Biochemist: The target is a GIY-YIG nuclease family protein from Alphaproteobacteria: MRPQKEQARQIKSIFSELIREPLQKFPKQGERLEAPTEHGVYIIYSPGGNVMHVGRTLRGGKGLQRRLKNHLYGRSSFVRLHMDGMSYKLRRGYAFRCLSVKNARQRALLEAYAIGVLCPKHIGLGDESSLTG

The starting minibinder is: MTEEERDMLHDRLFNLMLDQFLAKLRKYMAANGGEISLATARRMKEEHKAEFRAAMSGKYAAEDLDTVLRDFDWYLGSYLDGDDESDILELLQ

The predicted pose of the binder on its target:
Amino acid sequence: MRPQKEQARQIKSIFSELIREPLQKFPKQGERLEAPTEHGVYIIYSPGGNVMHVGRTLRGGKGLQRRLKNHLYGRSSFVRLHMDGMSYKLRRGYAFRCLSVKNARQRALLEAYAIGVLCPKHIGLGDESSLTG
Amino acid sequence: MTEEERDMLHDRLFNLMLDQFLAKLRKYMAANGGEISLATARRMKEEHKAEFRAAMSGKYAAEDLDTVLRDFDWYLGSYLDGDDESDILELLQ
């Protein structure tokens, strides 16, 4: 078995798990965001169901709950760059799916695969020229 | 006040409160060789909560401030409630 072909098969399988996770709304005021404390990959959806953002947690950071909490409280580049800092809108019908994924390489590959498949409206690029180039 | 307007107010007050607190942490660290203990950061958090409530109590309803202060605690808990002082540096990024 070729290792790269097996990895691609694994990533497609994990992606199938991710998109089958329950769609969870971002919480209303007074409710807490419920998400795993483990590392993983997540998808943010608009109220109309459009995929807005795909992201992952990094080894040097914390798990999914802290990452999604940072979105909810406007402490992420996604909210600053793509929602004009208006994080309160996440409470107005935005939703997410997330999946715990322990292995850092699998998170990176899964994120890349999910971005290519889902074509999110916003991609977390440091330099927009790489997207157009 | 609509639900959306209340969400906007909550978001604005939370971020005002958090920005003020982070500024206090940065000022403290600058005066103390770039260092701060978790115990000191937690003490400063509690002091800031009392100061923020006192400053805002004549301007906003107590229940709205209660919600903001609760979320302030919850947000900061993932940074300050553990044993890893490097979480403070991540918070200030």
């Amino acid at each position: 078995m070729r290792p790269q072909k097996e990895q691609a098969r694994q990533i497609k399988s994990i992606f199938s798990e991710l998109i089958r996770e329950p769609l969870q709304k971002f919480p209303k005021q007074g409710e807490r965001l419920e998400a795993p404390t483990e590392h993983g990959v997540y998808i943010i959806y608009s109220p109309g169901g459009n995929v807005m953002h795909v992201g992952r947690t990094l080894r040097g950071g914390k798990g999914l709950q802290r990452r999604l909490k940072n979105h909810l409280y406007g402490r992420s580049s996604f909210v600053r760059l793509h929602m004009d800092g208006m994080s309160y809108k996440l409470r107005r019908g935005y939703a997410f799916r997330c999946l715990s994924v322990k292995n850092a390489r699998q998170r990176a590959l899964l994120e890349a695969y999910a971005i290519g498949v889902l074509c999110p409206k916003h991609i977390g690029l440091g330099d927009e020229s790489s997207l157009t180039g | 006040m609509t639900e959306e307007e209340r969400d906007m107010l909550h978001d604005r007050l939370f971020n005002l409160m958090l920005d003020q607190f982070l500024a206090k942490l940065r000022k403290y660290m600058a005066a103390n060789g770039g260092e701060i203990s978790l115990a000191t950061a937690r003490r400063m958090k509690e002091e800031h909560k009392a100061e923020f409530r006192a400053a805002m109590s004549g301007k906003y309803a107590a229940e709205d401030l209660d919600t903001v202060l609760r979320d302030f605690d919850w947000y900061l808990g993932s940074y300050l409630d553990g044993d890893d002082e490097s979480d403070i540096l991540e918070l200030l990024q």

Structural biologist: All the structures and outcomes here are computed predictions, and none has been tested by experiment.

Biochemist: The first step makes E4->W, D11->F and F14->Y in the binder's helix 1. E4 and D11 lie against target Y88, D11 hydrogen-bonds to target S87, and F14 rests on target Y73. Does this make a better binder?

Structural biologist: No, it is predicted to be worse, so the starting design stays the parent. W4 touches target Y88 and R92, and Y14 adds a hydrogen bond to the backbone of Y73. But F11 loses the S87 bond, and binder D7 lets go of target Q29 and Y88. Those losses may outweigh the gains.

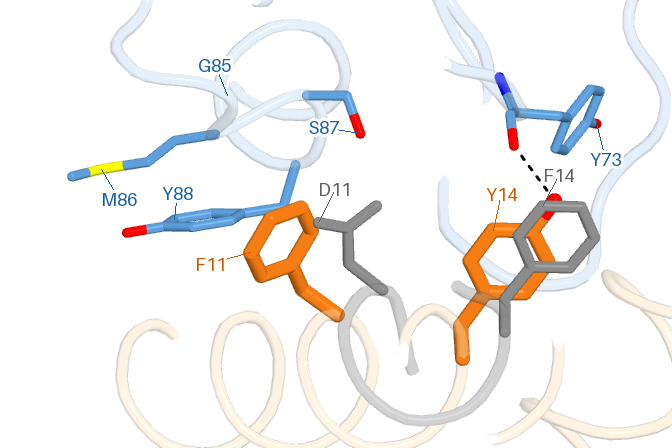
D11->F and F14->Y near target Y73, S87 and Y88, with old side chains gray, new ones orange and target residues blue. Throughout, dashed lines are the polar contacts of just the one model drawn; the description keeps to bonds found in a majority of the models.

Biochemist: Next, E4->D comes with D71->F and Y79->F in helix 3. E4 touches target Y88, D71 hydrogen-bonds to target Y73, and Y79 contacts target R66 and N70. Would one anticipate weaker binding?

Structural biologist: Yes, far weaker binding is predicted. The binder cannot be placed reliably, so there are no contacts to interpret. Losing the polar group at 71 is one possible cause.

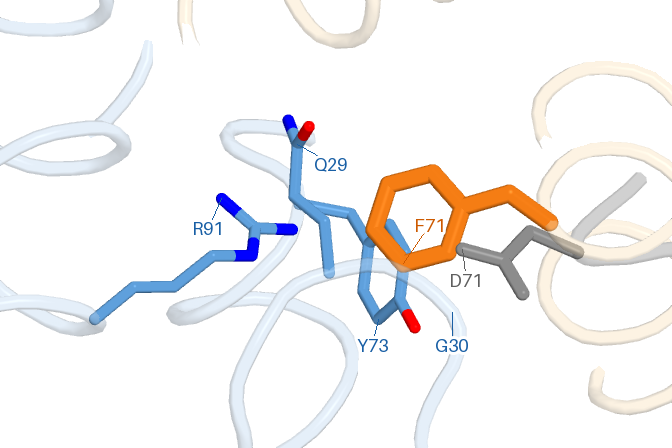
D71->F with target Q29, G30, Y73 and R91.

Biochemist: Binder E3 forms salt bridges with target K28 and R92, and D87, in helix 4, with target K62 and R66. Following E3->D and D87->E, how does binding compare?

Structural biologist: It is predicted to be better, and this becomes the parent. D3 only grazes R92, while E87 keeps its salt bridges and also lies against K62. Binder S78 gains a hydrogen bond to R66. Glutamate's longer reach may suit this basic patch, though neither mutation is tested alone.

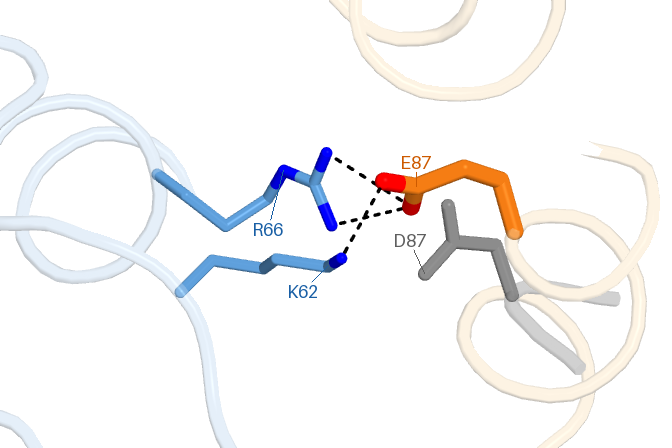
D87->E with target K62 and R66.

Biochemist: In helix 1, M8 rests on target Y88 and L18 on target R75. Could M8->V with L18->D weaken the interaction?

Structural biologist: Yes, it is predicted to, and the parent stays. V8 still touches Y88, but D18 forms no lasting contact, despite its charge complementing arginine. Leucine's nonpolar contact with R75 may be more useful here than an unpaired acid.

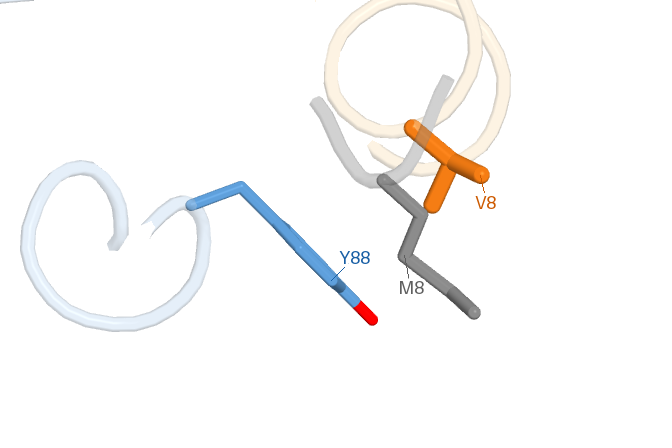
M8->V beside target Y88.

Biochemist: E4 touches target Y88, R6 makes a backbone hydrogen bond to target Q29, and E90, in helix 4, has no stable partner in this parent. Do E4->S, R6->Y and E90->Y improve the binder?

Structural biologist: No, predicted binding is worse. Y6 lies against Q29, and Y90 touches target K62 and bonds to the backbone of G60. S4 leaves Y88 and only brushes target R92. The new aromatic contacts may not repay what helix 1 gives up.

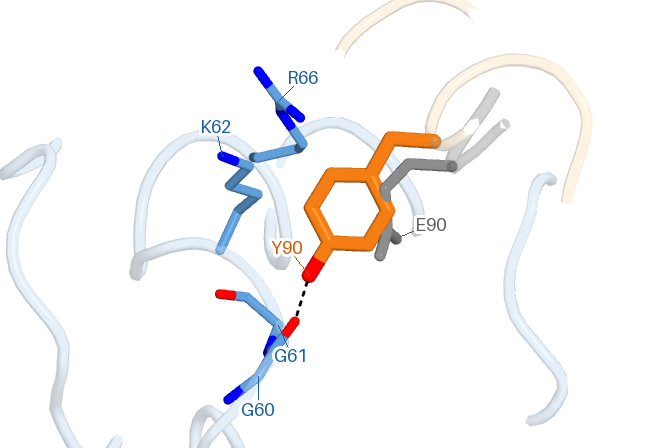
E90->Y with target G60, G61, K62 and R66.

Biochemist: Then come D11->E and N15->I. D11 contacts target S87 and Y88, while N15 just skims target Y73 and R75. Would you expect this variant to bind less well?

Structural biologist: Yes, weaker binding is expected, so neither is kept. E11 adds hydrogen bonds to the backbone of S87 and Y88, but I15 finds no steady partner, and binder R6 and D7 lose their bonds to target Q29. The cost may lie with a nonpolar side chain left unpartnered at 15.

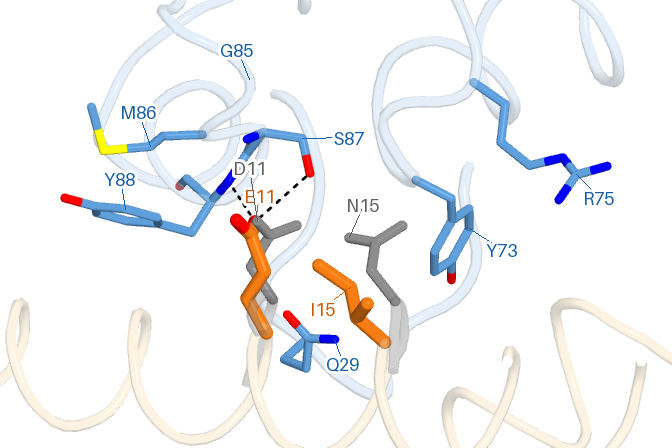
D11->E and N15->I with target Y73, R75, S87 and Y88.

Biochemist: In the parent, D19 pairs with target R75, D71 with target R91, and E87 with target K62 and R66. After D19->E, D71->R and E87->Q, how does the binder compare?

Structural biologist: It is predicted to bind far worse, with no trustworthy arrangement of the complex. Reversing one negative charge and removing another plausibly suits these basic partners poorly.

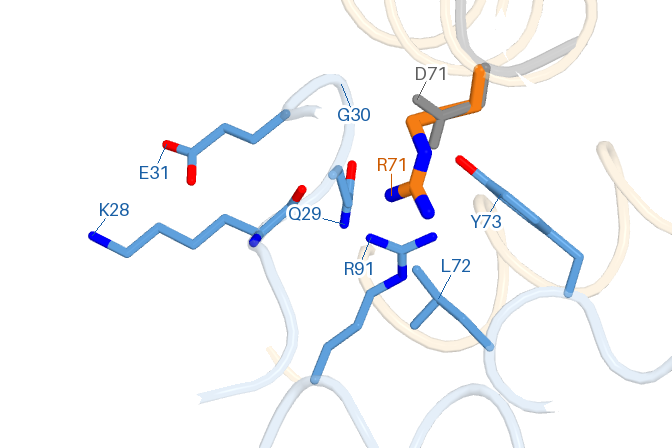
D71->R, with the variant laid onto the parent's pose, near target Q29, G30, Y73 and R91.

Biochemist: R6 bonds to target Q29, and F14 touches target Y73. Y75, in helix 3, lies against target Y73 and R75 and hydrogen-bonds to N70. Could R6->H, F14->L and Y75->E weaken binding?

Structural biologist: Yes, the predicted loss is large, and the binder's placement becomes uncertain. I suspect the removal of aromatic rings around target Y73, but no contacts are available to confirm that.

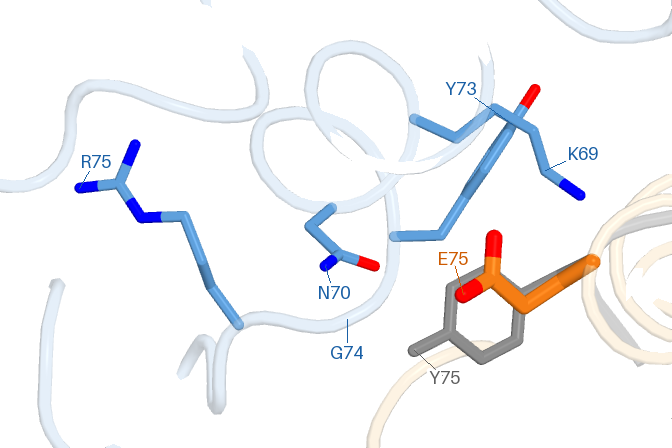
Y75->E with target K69, N70, Y73 and R75.

Biochemist: What about E4->Y, D11->V and Y75->Q? The two acids flank target Y88, and Y75 contacts target N70, Y73 and R75. Is that a better binder?

Structural biologist: No, a far worse one is predicted, again without a dependable pose. Valine cannot make the side-chain hydrogen bond at 11, and glutamine lacks tyrosine's broad ring, so either could contribute.

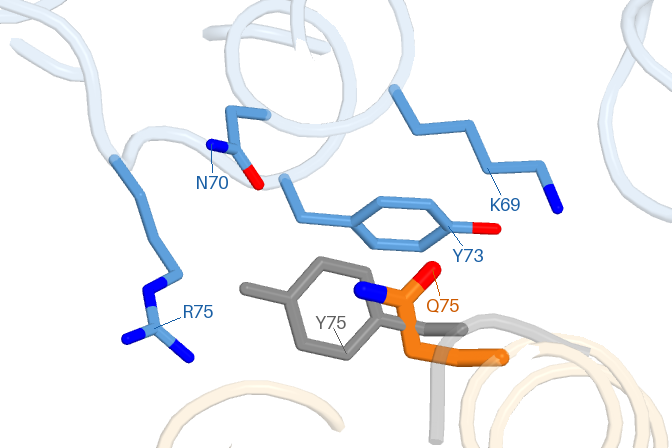
Y75->Q with target K69, N70, Y73 and R75.

Biochemist: Now D11->E, D71->N and Y79->F. D11 contacts target S87 and Y88; D71 meets target G30, Y73 and R91; Y79 meets target R66 and N70. Would one anticipate weaker binding than the parent's?

Structural biologist: No, better binding is predicted, and all three are carried forward. E11 reaches the backbone of S87 and Y88. N71 gives up the R91 salt bridge but bonds to target Q29, keeping G30 and Y73. F79 stays on R66 without the N70 bond. The added hydrogen bonds may explain the gain. D11->E and Y79->F both appear in earlier losing steps, so accompanying mutations matter.

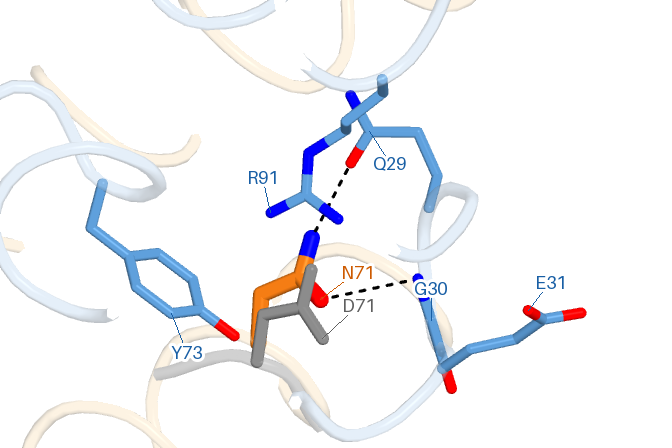
D71->N with target Q29, G30, Y73 and R91.

Biochemist: E11 now holds that backbone, F14 touches target Y73, and W74, in helix 3, covers target G30, E31 and R32. Following E11->N, F14->L and W74->D, how does binding compare?

Structural biologist: It is computed to be worse, so the parent stands. D74 forms salt bridges with target R32 and K69, and L14 still touches Y73. However, N11 loses the backbone bonds and binder N71 slips off Y73, which may outweigh the new charge pairs.

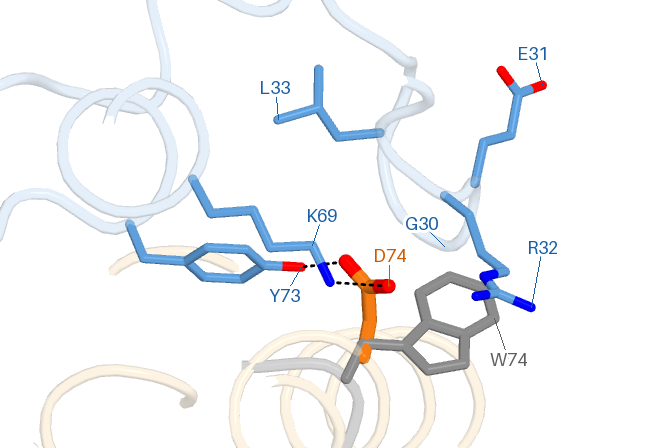
W74->D with target G30, E31, R32, K69 and Y73.

Biochemist: E4 lies against target Y88 and R92, F79 against target R66, and E87 pairs with target K62 and R66. Could E4->D, F79->W and E87->R weaken the interaction?

Structural biologist: Yes, greatly, according to the prediction. The binder shifts, and none of the new residues keeps a steady contact. R87 is probably repelled by K62 and R66, and the bulkier W79 may add strain.

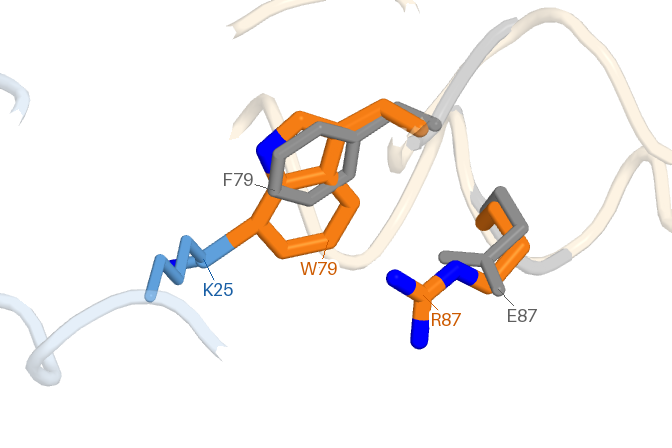
F79->W and E87->R, with the old binder laid onto the new pose, and target K25.

Biochemist: H10 touches target Q29, W74 covers target G30 through R32, and L76, in helix 3, has no lasting target contact. Do H10->Q, W74->D and L76->A make a better binder?

Structural biologist: Yes, a far better one is predicted, and it becomes the parent. Q10 stays on Q29, and A76 still has no stable partner. D74 bridges to target R32 and K69 and hydrogen-bonds to Y73, this time with binder E11 and F14 in place. Charge pairing is a plausible reason, although the other mutations may contribute.

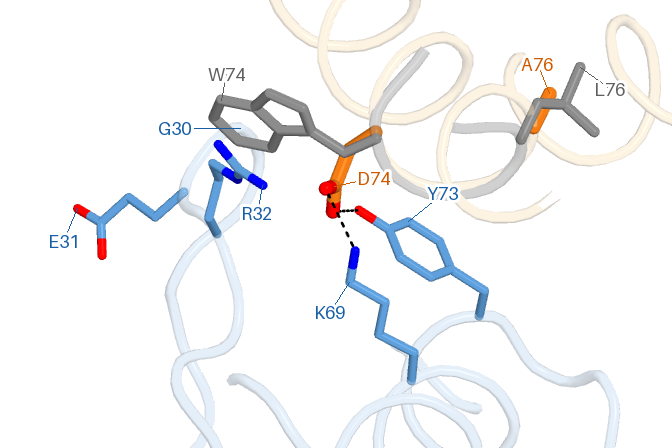
W74->D and L76->A with target R32, K69 and Y73.

Biochemist: Next are R70->K and D74->G. R70 hydrogen-bonds to the backbone of target G30, and D74 has the contacts you just described. Should we expect weaker binding?

Structural biologist: Yes, far weaker binding is expected. K70 preserves the G30 bond, whereas G74 loses its hold on the target. That suggests the aspartate matters, though glycine may also destabilize the helix.

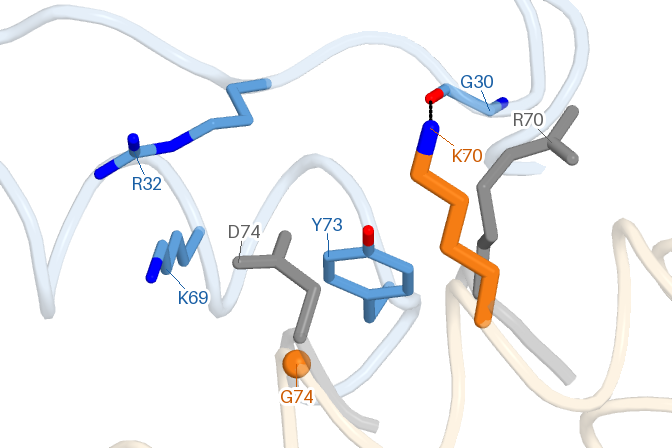
D74->G and R70->K with target G30, R32, K69 and Y73.

Biochemist: D7 contacts target Q29 and Y88 and pairs with R92. E87 pairs with target K62 and R66, and E90 now with R66. After D7->A, E87->D and E90->T, how does the binder fare?

Structural biologist: Its predicted binding is far worse. A7 retains only Y88, and T90 hardly reaches R66, while D87 keeps its salt bridges. The lost charge pairs at 7 and 90 are likely contributors.

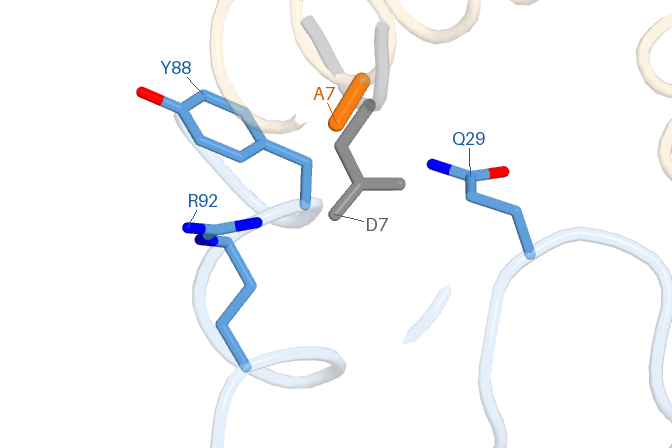
D7->A with target Q29, Y88 and R92.

Biochemist: D3 only grazes target R92, and E90 pairs with target R66. Could D3->S with E90->Y weaken the interaction?

Structural biologist: Unlikely; predicted binding is about the same, and the parent is retained. S3 hydrogen-bonds to R92, while Y90 bonds to the backbone of target G60 and touches K62. These contacts may offset the lost salt bridge.

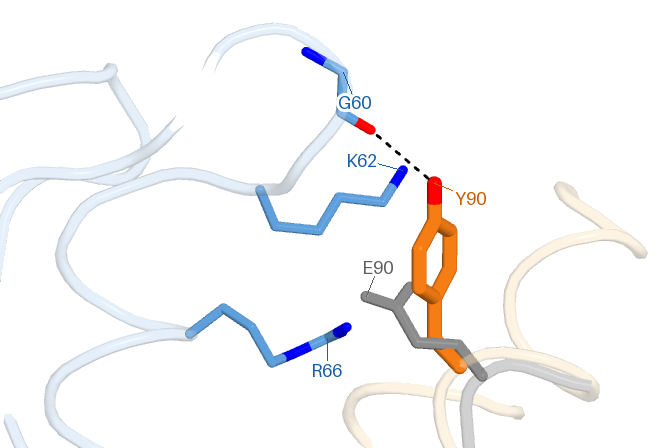
E90->Y with target G60, K62 and R66.

Biochemist: Which design comes out best overall?

Structural biologist: The one carrying E3->D, H10->Q, D11->E, D71->N, W74->D, L76->A, Y79->F and D87->E. It has a confidently modelled interface and is predicted to bind far better than the start: MTDEERDMLQERLFNLMLDQFLAKLRKYMAANGGEISLATARRMKEEHKAEFRAAMSGKYAAEDLDTVLRNFDDYAGSFLDGDDESEILELLQ

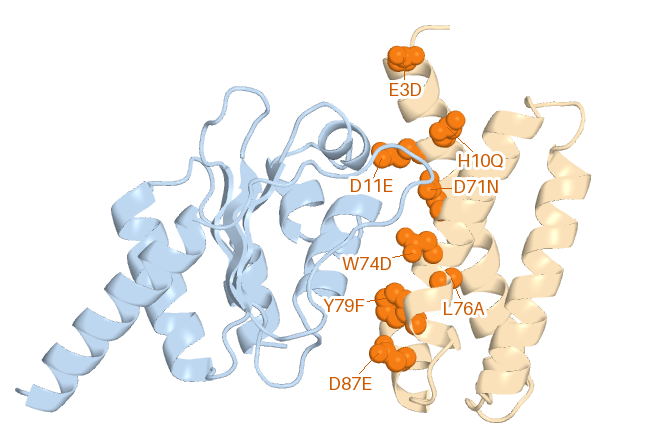
The final complex, with the target pale blue, the binder pale orange and side chains that differ from the start as orange spheres.

Biochemist: So what does this target want from a binder?

Structural biologist: The predictions favor acids placed to meet its basic residues: binder D7 at target R92, D74 at target R32 and K69, and E87 at target K62 and R66. They also favor polar side chains that reach its backbone, with binder E11 at target S87 and Y88, and N71 at target G30. For packing, they favor binder F14 and Y75 around target Y73, F79 on target R66, M8 on target Y88 and L18 on target R75.

Binder positions 3 and 90 appear more tolerant. The predictions disfavor combinations that put arginine at 71 or 87, remove the ring at 75, or strip the acid from 7 or 74. Since every step changes several residues, each preference remains an inference.